The starting design was a 93-residue helical minibinder directed at CcmH, a cytochrome c-type biogenesis protein from Gammaproteobacteria. All structures and binding changes described here came from computer prediction, not from laboratory measurement.

Target sequence: GSHMAIDTYEFASDAERERFRNLTQELRCPKCQNQDIADSNAPIAADLRKQIYGQLQQGKSDGEIVDYMVARYGDFVRYKPPVN

Starting design: NEILKRNMYALHDLVKEVAEELGMKSEVPFLIFGNLWDLSQDEEIGEAIFSREPEEIVSKEELKEIIKKAAKEHSRPEDIAEAIVEAIWEKAQ

In silico complex, binder last:
Amino acid sequence: GSHMAIDTYEFASDAERERFRNLTQELRCPKCQNQDIADSNAPIAADLRKQIYGQLQQGKSDGEIVDYMVARYGDFVRYKPPVN
Amino acid sequence: NEILKRNMYALHDLVKEVAEELGMKSEVPFLIFGNLWDLSQDEEIGEAIFSREPEEIVSKEELKEIIKKAAKEHSRPEDIAEAIVEAIWEKAQ
């Protein structure tokens, strides 16, 4: 189902797993009919999820991770803009 | 593999910068990344275009002309992005 790619990663806590889920659901896959990258089986989506996981393991905040993705891929990578 | 991926990202950064300077919406730079990524998945094409640094393939001035032409000839963001990447690939050959 939609959670298979997330379930291949190990997390120190359910809170970190939920952060990963939320982050990958917030970002758009360019090759998957505008799906989020959590739900996409496309190789590019898997690559993006791996980048997010790596940054989580480095202790980056959600804001830092999203800022990186926007700087790297442009604002359109976001499907749900942040609310401050 | 790592060099090719690094250069693909560097090329995308350059194209995105120029596109944004020309006032393009963020959808086109995003779609350009998807098109460049697709090229990188083909071993021969990826090696041919991404084994070199972006500045060896195309200058900012050439990119401005490529982007302006694509935007003039096409209206859909998907078509614009594809035309830009095709023109860059032609430069790499």
């Amino acid at each position: 189902g939609s959670h298979m790619a997330i379930d291949t990663y190990e997390f120190a806590s359910d809170a970190e797993r939920e952060r990963f889920r939320n982050l990958t659901q917030e970002l758009r896959c360019p090759k998957c009919q505008n799906q989020d990258i959590a739900d996409s089986n496309a190789p590019i989506a898997a690559d993006l999820r791996k980048q997010i996981y790596g940054q989580l393991q480095q202790g980056k905040s959600d804001g830092e991770i999203v800022d990186y993705m926007v700087a790297r891929y442009g604002d359109f990578v976001r499907y749900k803009p942040p609310v401050n | 593999n790592e060099i090719l991926k690094r250069n693909m990202y560097a090329l995308h950064d350059l194209v995105k910068e120029v596109a944004e300077e020309l006032g393009m919406k963020s959808e086109v730079p995003f779609l350009i990344f998807g098109n460049l990524w697709d090229l990188s998945q083909d071993e021969e094409i990826g090696e041919a275009i991404f084994s070199r640094e972006p500045e060896e393939i195309v200058s900012k001035e050439e990119l401005k002309e490529i982007i302006k032409k694509a935007a003039k000839e096409h209206s859909r963001p998907e078509d614009i992005a594809e035309a830009i990447v095709e023109a860059i690939w032609e430069k790499a050959q």

The binder met the target with its first two helices. On helix 1, Tyr9 hydrogen-bonded to target Gln51 and lay against Arg72 and Tyr73, while His12 bonded to the backbone of target Arg72 and Asp13 formed a salt bridge with its side chain.

On helix 2, Ser26 hydrogen-bonded to the backbone of target Phe76, and Glu27 rested on that residue. Phe30 sat among target Arg28, Cys29, Pro30, Tyr73, Phe76 and Val77. Further along, Phe33 touched target Ile44 and Tyr73, Trp37 covered target Pro43 and Ile44, and Asp38 paired with target Lys31.

## Variant 1: S26G

S26G left predicted binding essentially unchanged, so the starting design remained the running best. Glycine gave up the serine's hydrogen bond to the target Phe76 backbone and only grazed that residue. Elsewhere, binder Lys16 gained contact with target Arg72, and binder Phe33 with target Pro30. Either the bond contributed little or these gains offset it.

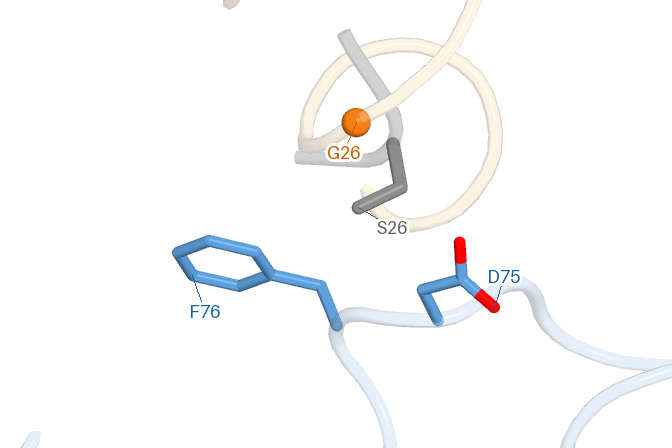
S26G beside target Asp75 and Phe76, with the old side chain in gray, the new one in orange and target residues in blue. In every panel, a dashed line is a polar contact in that particular model; the text counts only contacts that most of the models share.

## Variant 2: E27N and G34S

Together, E27N and G34S were predicted to impair binding and were dropped. Binder Glu27 had leaned on target Phe76, and Gly34 had lightly brushed target Pro30, Lys31 and Ile44. The variant could not be placed reliably on the target. Serine may have crowded the space over the glycine, but the effects of the two changes could not be separated.

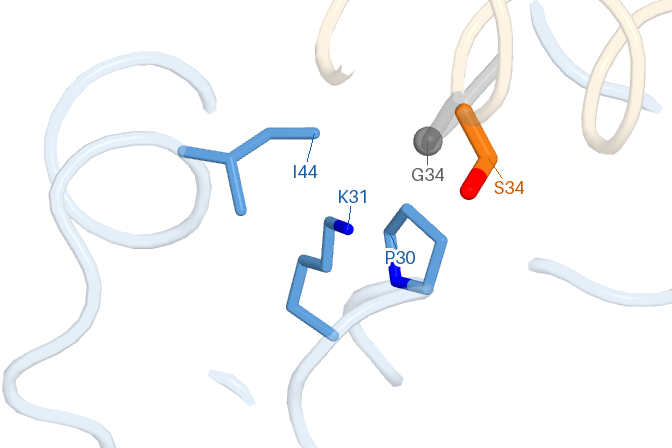
G34S with target Pro30, Lys31 and Ile44.

## Variant 3: L4K and W37Y

Combining L4K with W37Y gave a much better predicted binder, which became the running best. Binder position 4 had no lasting contact with the target as either leucine or lysine. Tyr37 kept the tryptophan's contacts with target Pro43 and Ile44 and also reached Asp47. A smaller ring with a polar tip plausibly suited this spot, where a nonpolar surface borders a carboxylate, although neither change was tested alone.

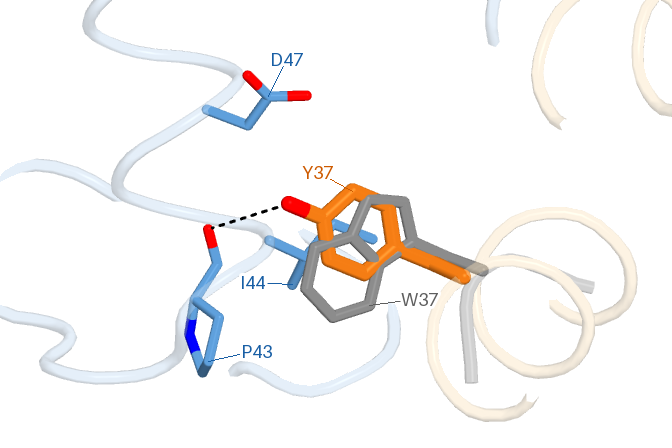
W37Y with target Pro43, Ile44 and Asp47.

## Variant 4: S26R

S26R was expected to hurt binding badly and was not kept. In the running best, binder Ser26 only skimmed target Phe76. Arginine lay against Asp75 and Phe76 and formed a salt bridge with Asp75, while binder His12 lost its bond to the target Arg72 backbone. Accommodating the long side chain may have shifted the binder, at a cost the salt bridge did not repay.

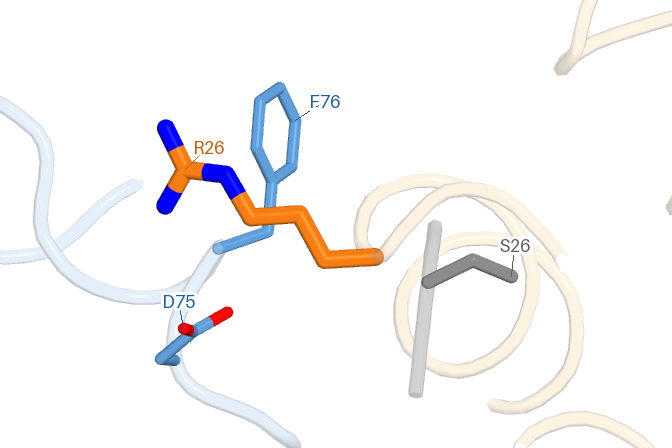
S26R with target Asp75 and Phe76.

## Variant 5: Y9R

Y9R made a poorer predicted binder and was set aside. Binder Tyr9 had hydrogen-bonded to target Asp47 and Gln51 while resting on Arg72 and Tyr73. Arginine retained only the contact with Arg72, bringing two positive charges together. The salt bridge from binder Lys5 to target Asp47 also disappeared, as did the bond from binder His12 to the Arg72 backbone. Lost hydrogen bonds and charge repulsion probably both contributed.

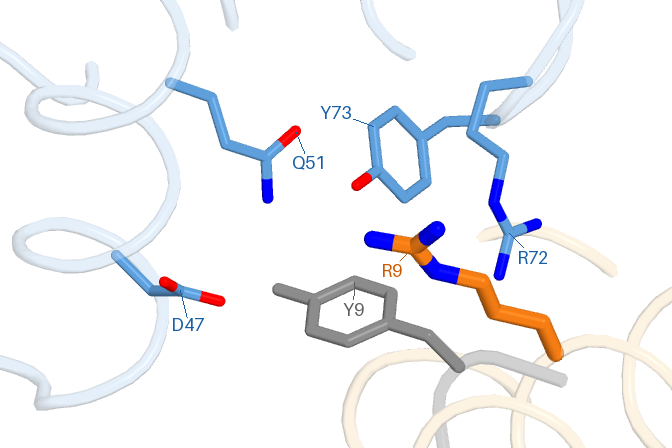
Y9R with target Asp47, Gln51, Arg72 and Tyr73.

## Variant 6: G34F

With G34F, predicted binding was severely impaired, and the running best stood. Binder Gly34 had just reached target Pro30, Lys31 and Ile44, whereas the phenylalanine variant found no dependable binding position. Glycine lets a helix approach a surface closely, and there was probably no room here for a ring. Variant 2 was consistent with that reading.

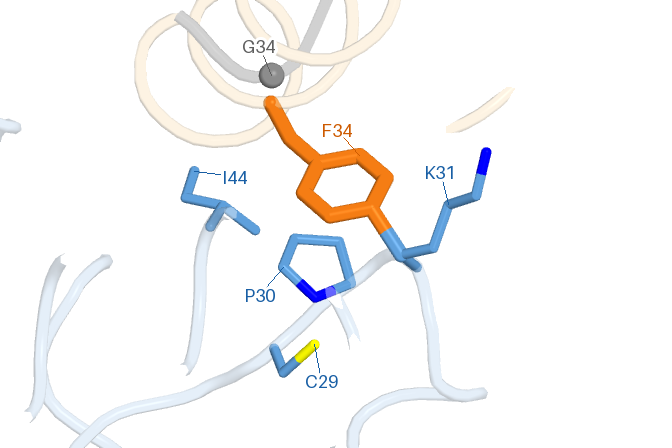
G34F with target Cys29, Pro30, Lys31 and Ile44.

## Variant 7: E27I

E27I was expected to hurt binding and was discarded. Glutamate and isoleucine both rested on target Phe76, so the contacts did not explain the decline. A more hydrophobic side chain beside an aromatic ring was no guarantee of a gain.

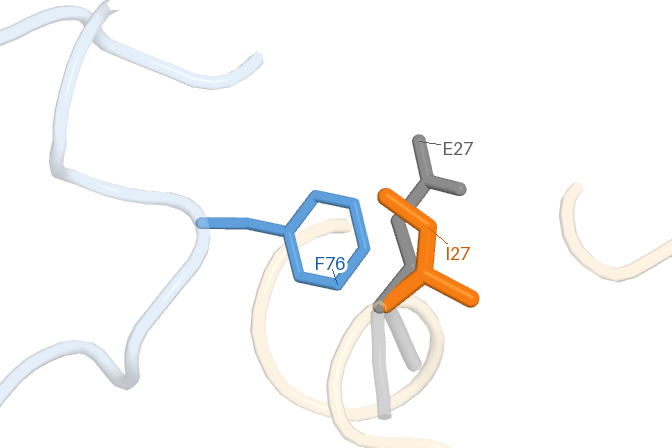
E27I with target Phe76.

## Variant 8: K16N and S26Y

The pair K16N and S26Y produced a far poorer predicted binder and was not carried forward. Binder Lys16 had hydrogen-bonded to the backbone of target Ala71 and lain along Arg72 and Tyr73, while Ser26 had made slight contact with target Phe76. No reliable complex emerged for the variant. Asparagine may have been too short to replace the lysine, tyrosine too bulky to replace the serine, or both.

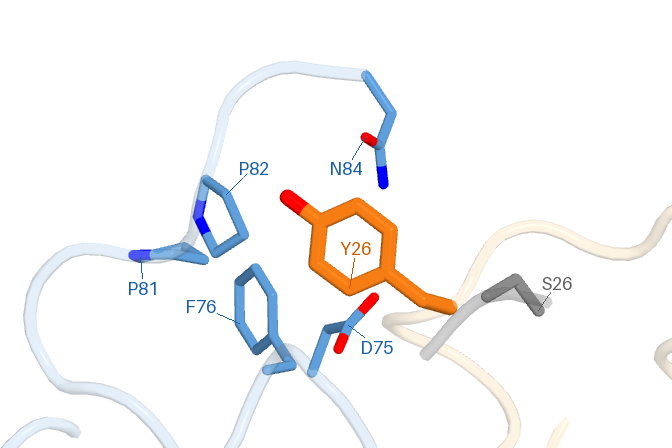
S26Y with target Asp75, Phe76, Pro81, Pro82 and Asn84.

## Variant 9: Y37F

Y37F was predicted to impair binding sharply, so tyrosine stayed. Both rings touched target Pro43, Ile44 and Asp47, leaving the contacts with little to explain the loss. Because the side chains differ only by a hydroxyl, that group appeared to matter. It may have been a better neighbor for the Asp47 carboxylate, though no hydrogen bond between them was seen.

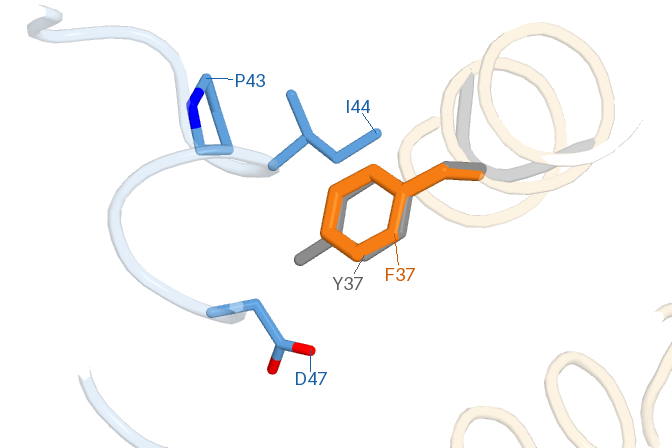
Y37F with target Pro43, Ile44 and Asp47.

## Variant 10: F30R and F33M

Introducing F30R and F33M together was expected to hurt binding greatly, and neither was retained. Binder Phe30 had filled the site formed by target Arg28, Cys29, Pro30, Tyr73, Phe76 and Val77, and binder Phe33 had met target Pro30, Ile44, Leu48 and Tyr73. The variant had no trustworthy placement. A charge in the largely nonpolar site near target Arg28 was a likely cause, but the methionine could also have contributed.

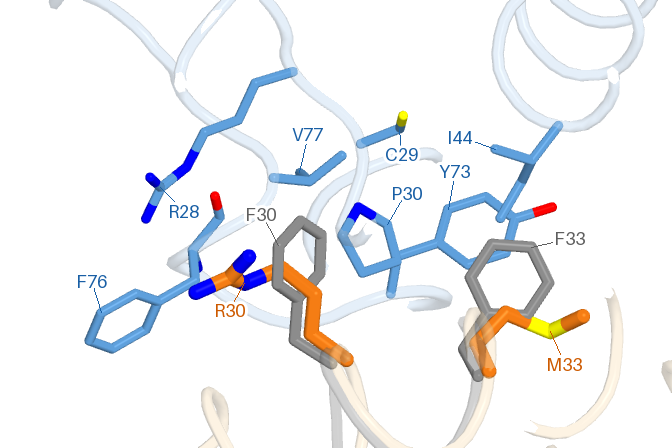
F30R and F33M laid onto the earlier design's pose, with target Arg28, Cys29, Pro30, Ile44, Tyr73, Phe76 and Val77.

## Variant 11: F33L

F33L was predicted to improve binding substantially and joined L4K and W37Y in the running best. Leucine kept the phenylalanine's contacts with target Pro30, Ile44 and Tyr73 but no longer reached Leu48. Binder Lys5 and Tyr9 now settled against target Asp47, and binder Leu31 against target Gln33. The smaller hydrophobic side chain may have let both helices seat better. Binder His12 lost its bond to the target Arg72 backbone here too, suggesting that this bond was dispensable.

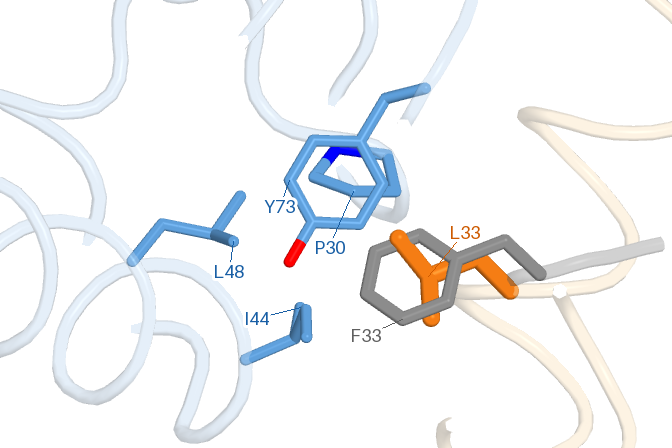
F33L with target Pro30, Ile44, Leu48 and Tyr73.

## Variant 12: W89Y

W89Y yielded a poorer predicted binder and was left behind. Neither residue at this helix 5 position engaged the target consistently. Even so, binder Ser26 lost its bond to the target Phe76 backbone, and binder Leu31 and Asp38 lost their packing against target Gln33 and Lys31, respectively. The tryptophan may have helped hold helix 2 in place through the binder's own fold.

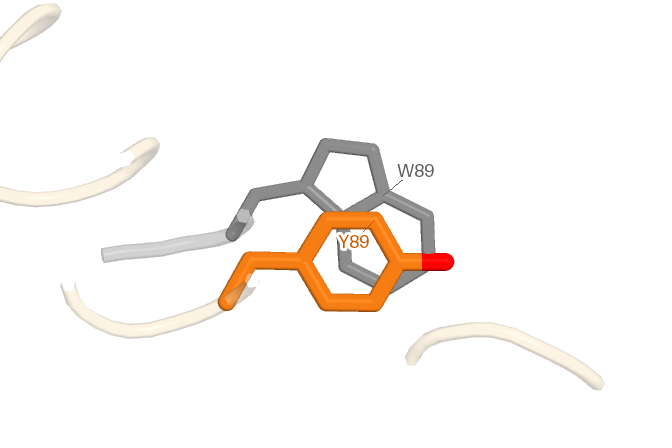
W89Y, with no target residue near enough to draw.

## Variant 13: E53K

E53K made no appreciable difference to predicted binding and was not adopted. The position lay in a binder loop, where neither glutamate nor lysine held contact with the target, which probably explains why reversing the charge was tolerated.

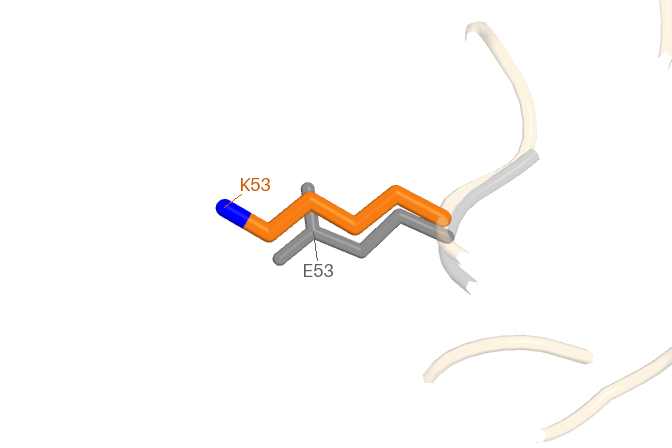
E53K, with no target residue close enough to show.

## Variant 14: E27K

Predicted binding stayed about level with E27K, and the running best kept its glutamate. Lysine rested on target Phe76 just as glutamate had, so the sign of the charge seemed unimportant. Given the poorer results with isoleucine and, in a paired change, asparagine, a long, flexible side chain may have been what this position needed.

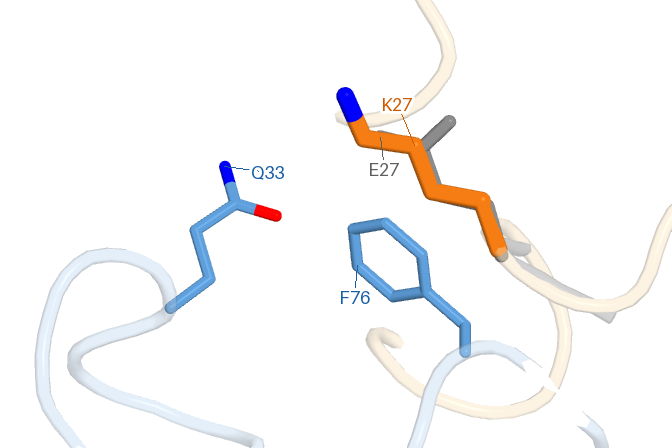
E27K with target Gln33 and Phe76.

## Variant 15: I32V and I67A

I32V with I67A was expected neither to help nor to hurt, and both were left out. These positions, on binder helices 2 and 4, had no sustained target contact before or after. Binder Ser26 lost its contact with target Gly74 and its bond to the Asp75 backbone without evident cost, echoing the tolerance for glycine in variant 1.

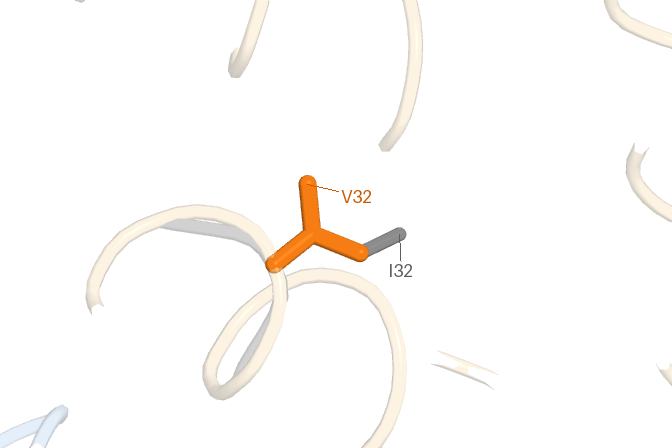
I32V, with no target residue within drawing range.

## Variant 16: S26K

S26K was a much poorer predicted binder and did not replace the running best. Binder Ser26 had nestled against target Gly74 and hydrogen-bonded to the backbone of Asp75 and Phe76. Lysine exchanged these for a salt bridge with Asp75, and binder His12 and Phe30 both lost contact with target Tyr73. As with arginine, a long side chain seemed to disturb the surrounding fit.

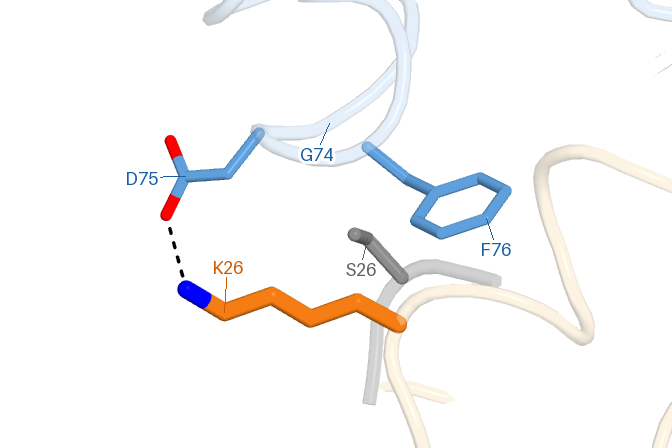
S26K with target Gly74, Asp75 and Phe76.

## Variant 17: E44D

E44D had little effect on predicted binding and was not taken up. It shortened a side chain on binder helix 3 while preserving its charge, and neither form made persistent contact with the target.

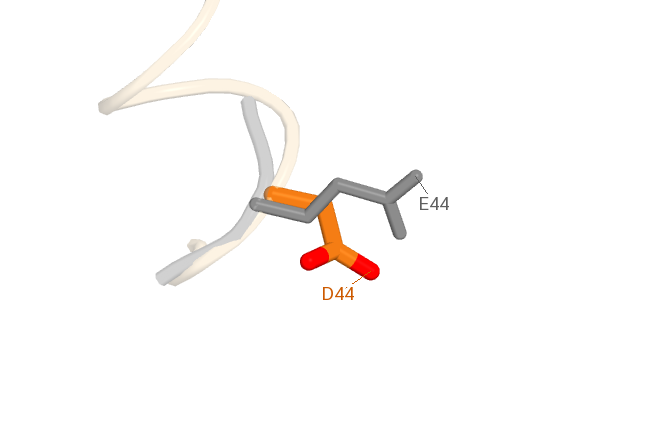
E44D, with no target residue nearby to draw.

## Overall best design

The best design was variant 11, carrying L4K, F33L and W37Y. It was a far better predicted binder than the start, with a confidently modelled interface.

Final design: NEIKKRNMYALHDLVKEVAEELGMKSEVPFLILGNLYDLSQDEEIGEAIFSREPEEIVSKEELKEIIKKAAKEHSRPEDIAEAIVEAIWEKAQ

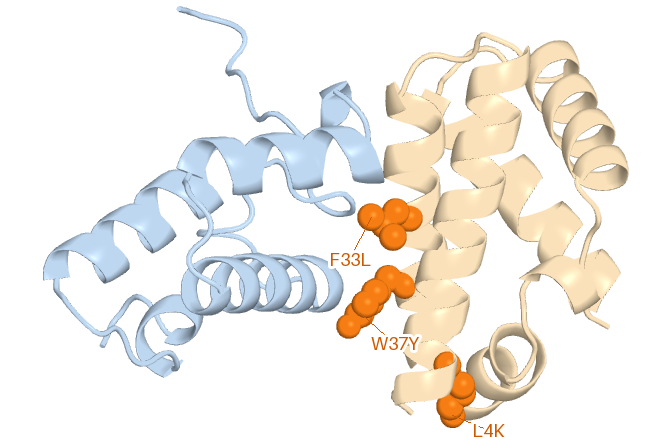
The whole final complex, with the target in pale blue, the binder in pale orange and side chains that differ from the start as orange spheres.

## What the target wanted

The predictions favored a hydrophobic center on binder helix 2. Phe30 filled the site around target Pro30, Tyr73, Phe76 and Val77, and leucine outperformed phenylalanine at binder position 33. At position 37, tyrosine was strongly preferred to phenylalanine beside target Pro43, Ile44 and Asp47.

On helix 1, they favored Tyr9, whose ring and hydroxyl served target Asp47, Gln51, Arg72 and Tyr73. Binder Lys16 lay along target Arg72 and Tyr73, and binder Lys5, Asp13 and Asp38 formed salt bridges with target Asp47, Arg72 and Lys31, respectively, though none of these was tested alone.

Small residues were favored where the binder came close: serine or glycine at position 26, and glycine at 34. Position 27 accepted glutamate or lysine but fared worse with isoleucine. The predictions argued against bulk at 26 or 34, even when a salt bridge to target Asp75 was on offer at 26, and against arginine at 9 and probably at 30. They also favored keeping binder Trp89, despite its distance from the target.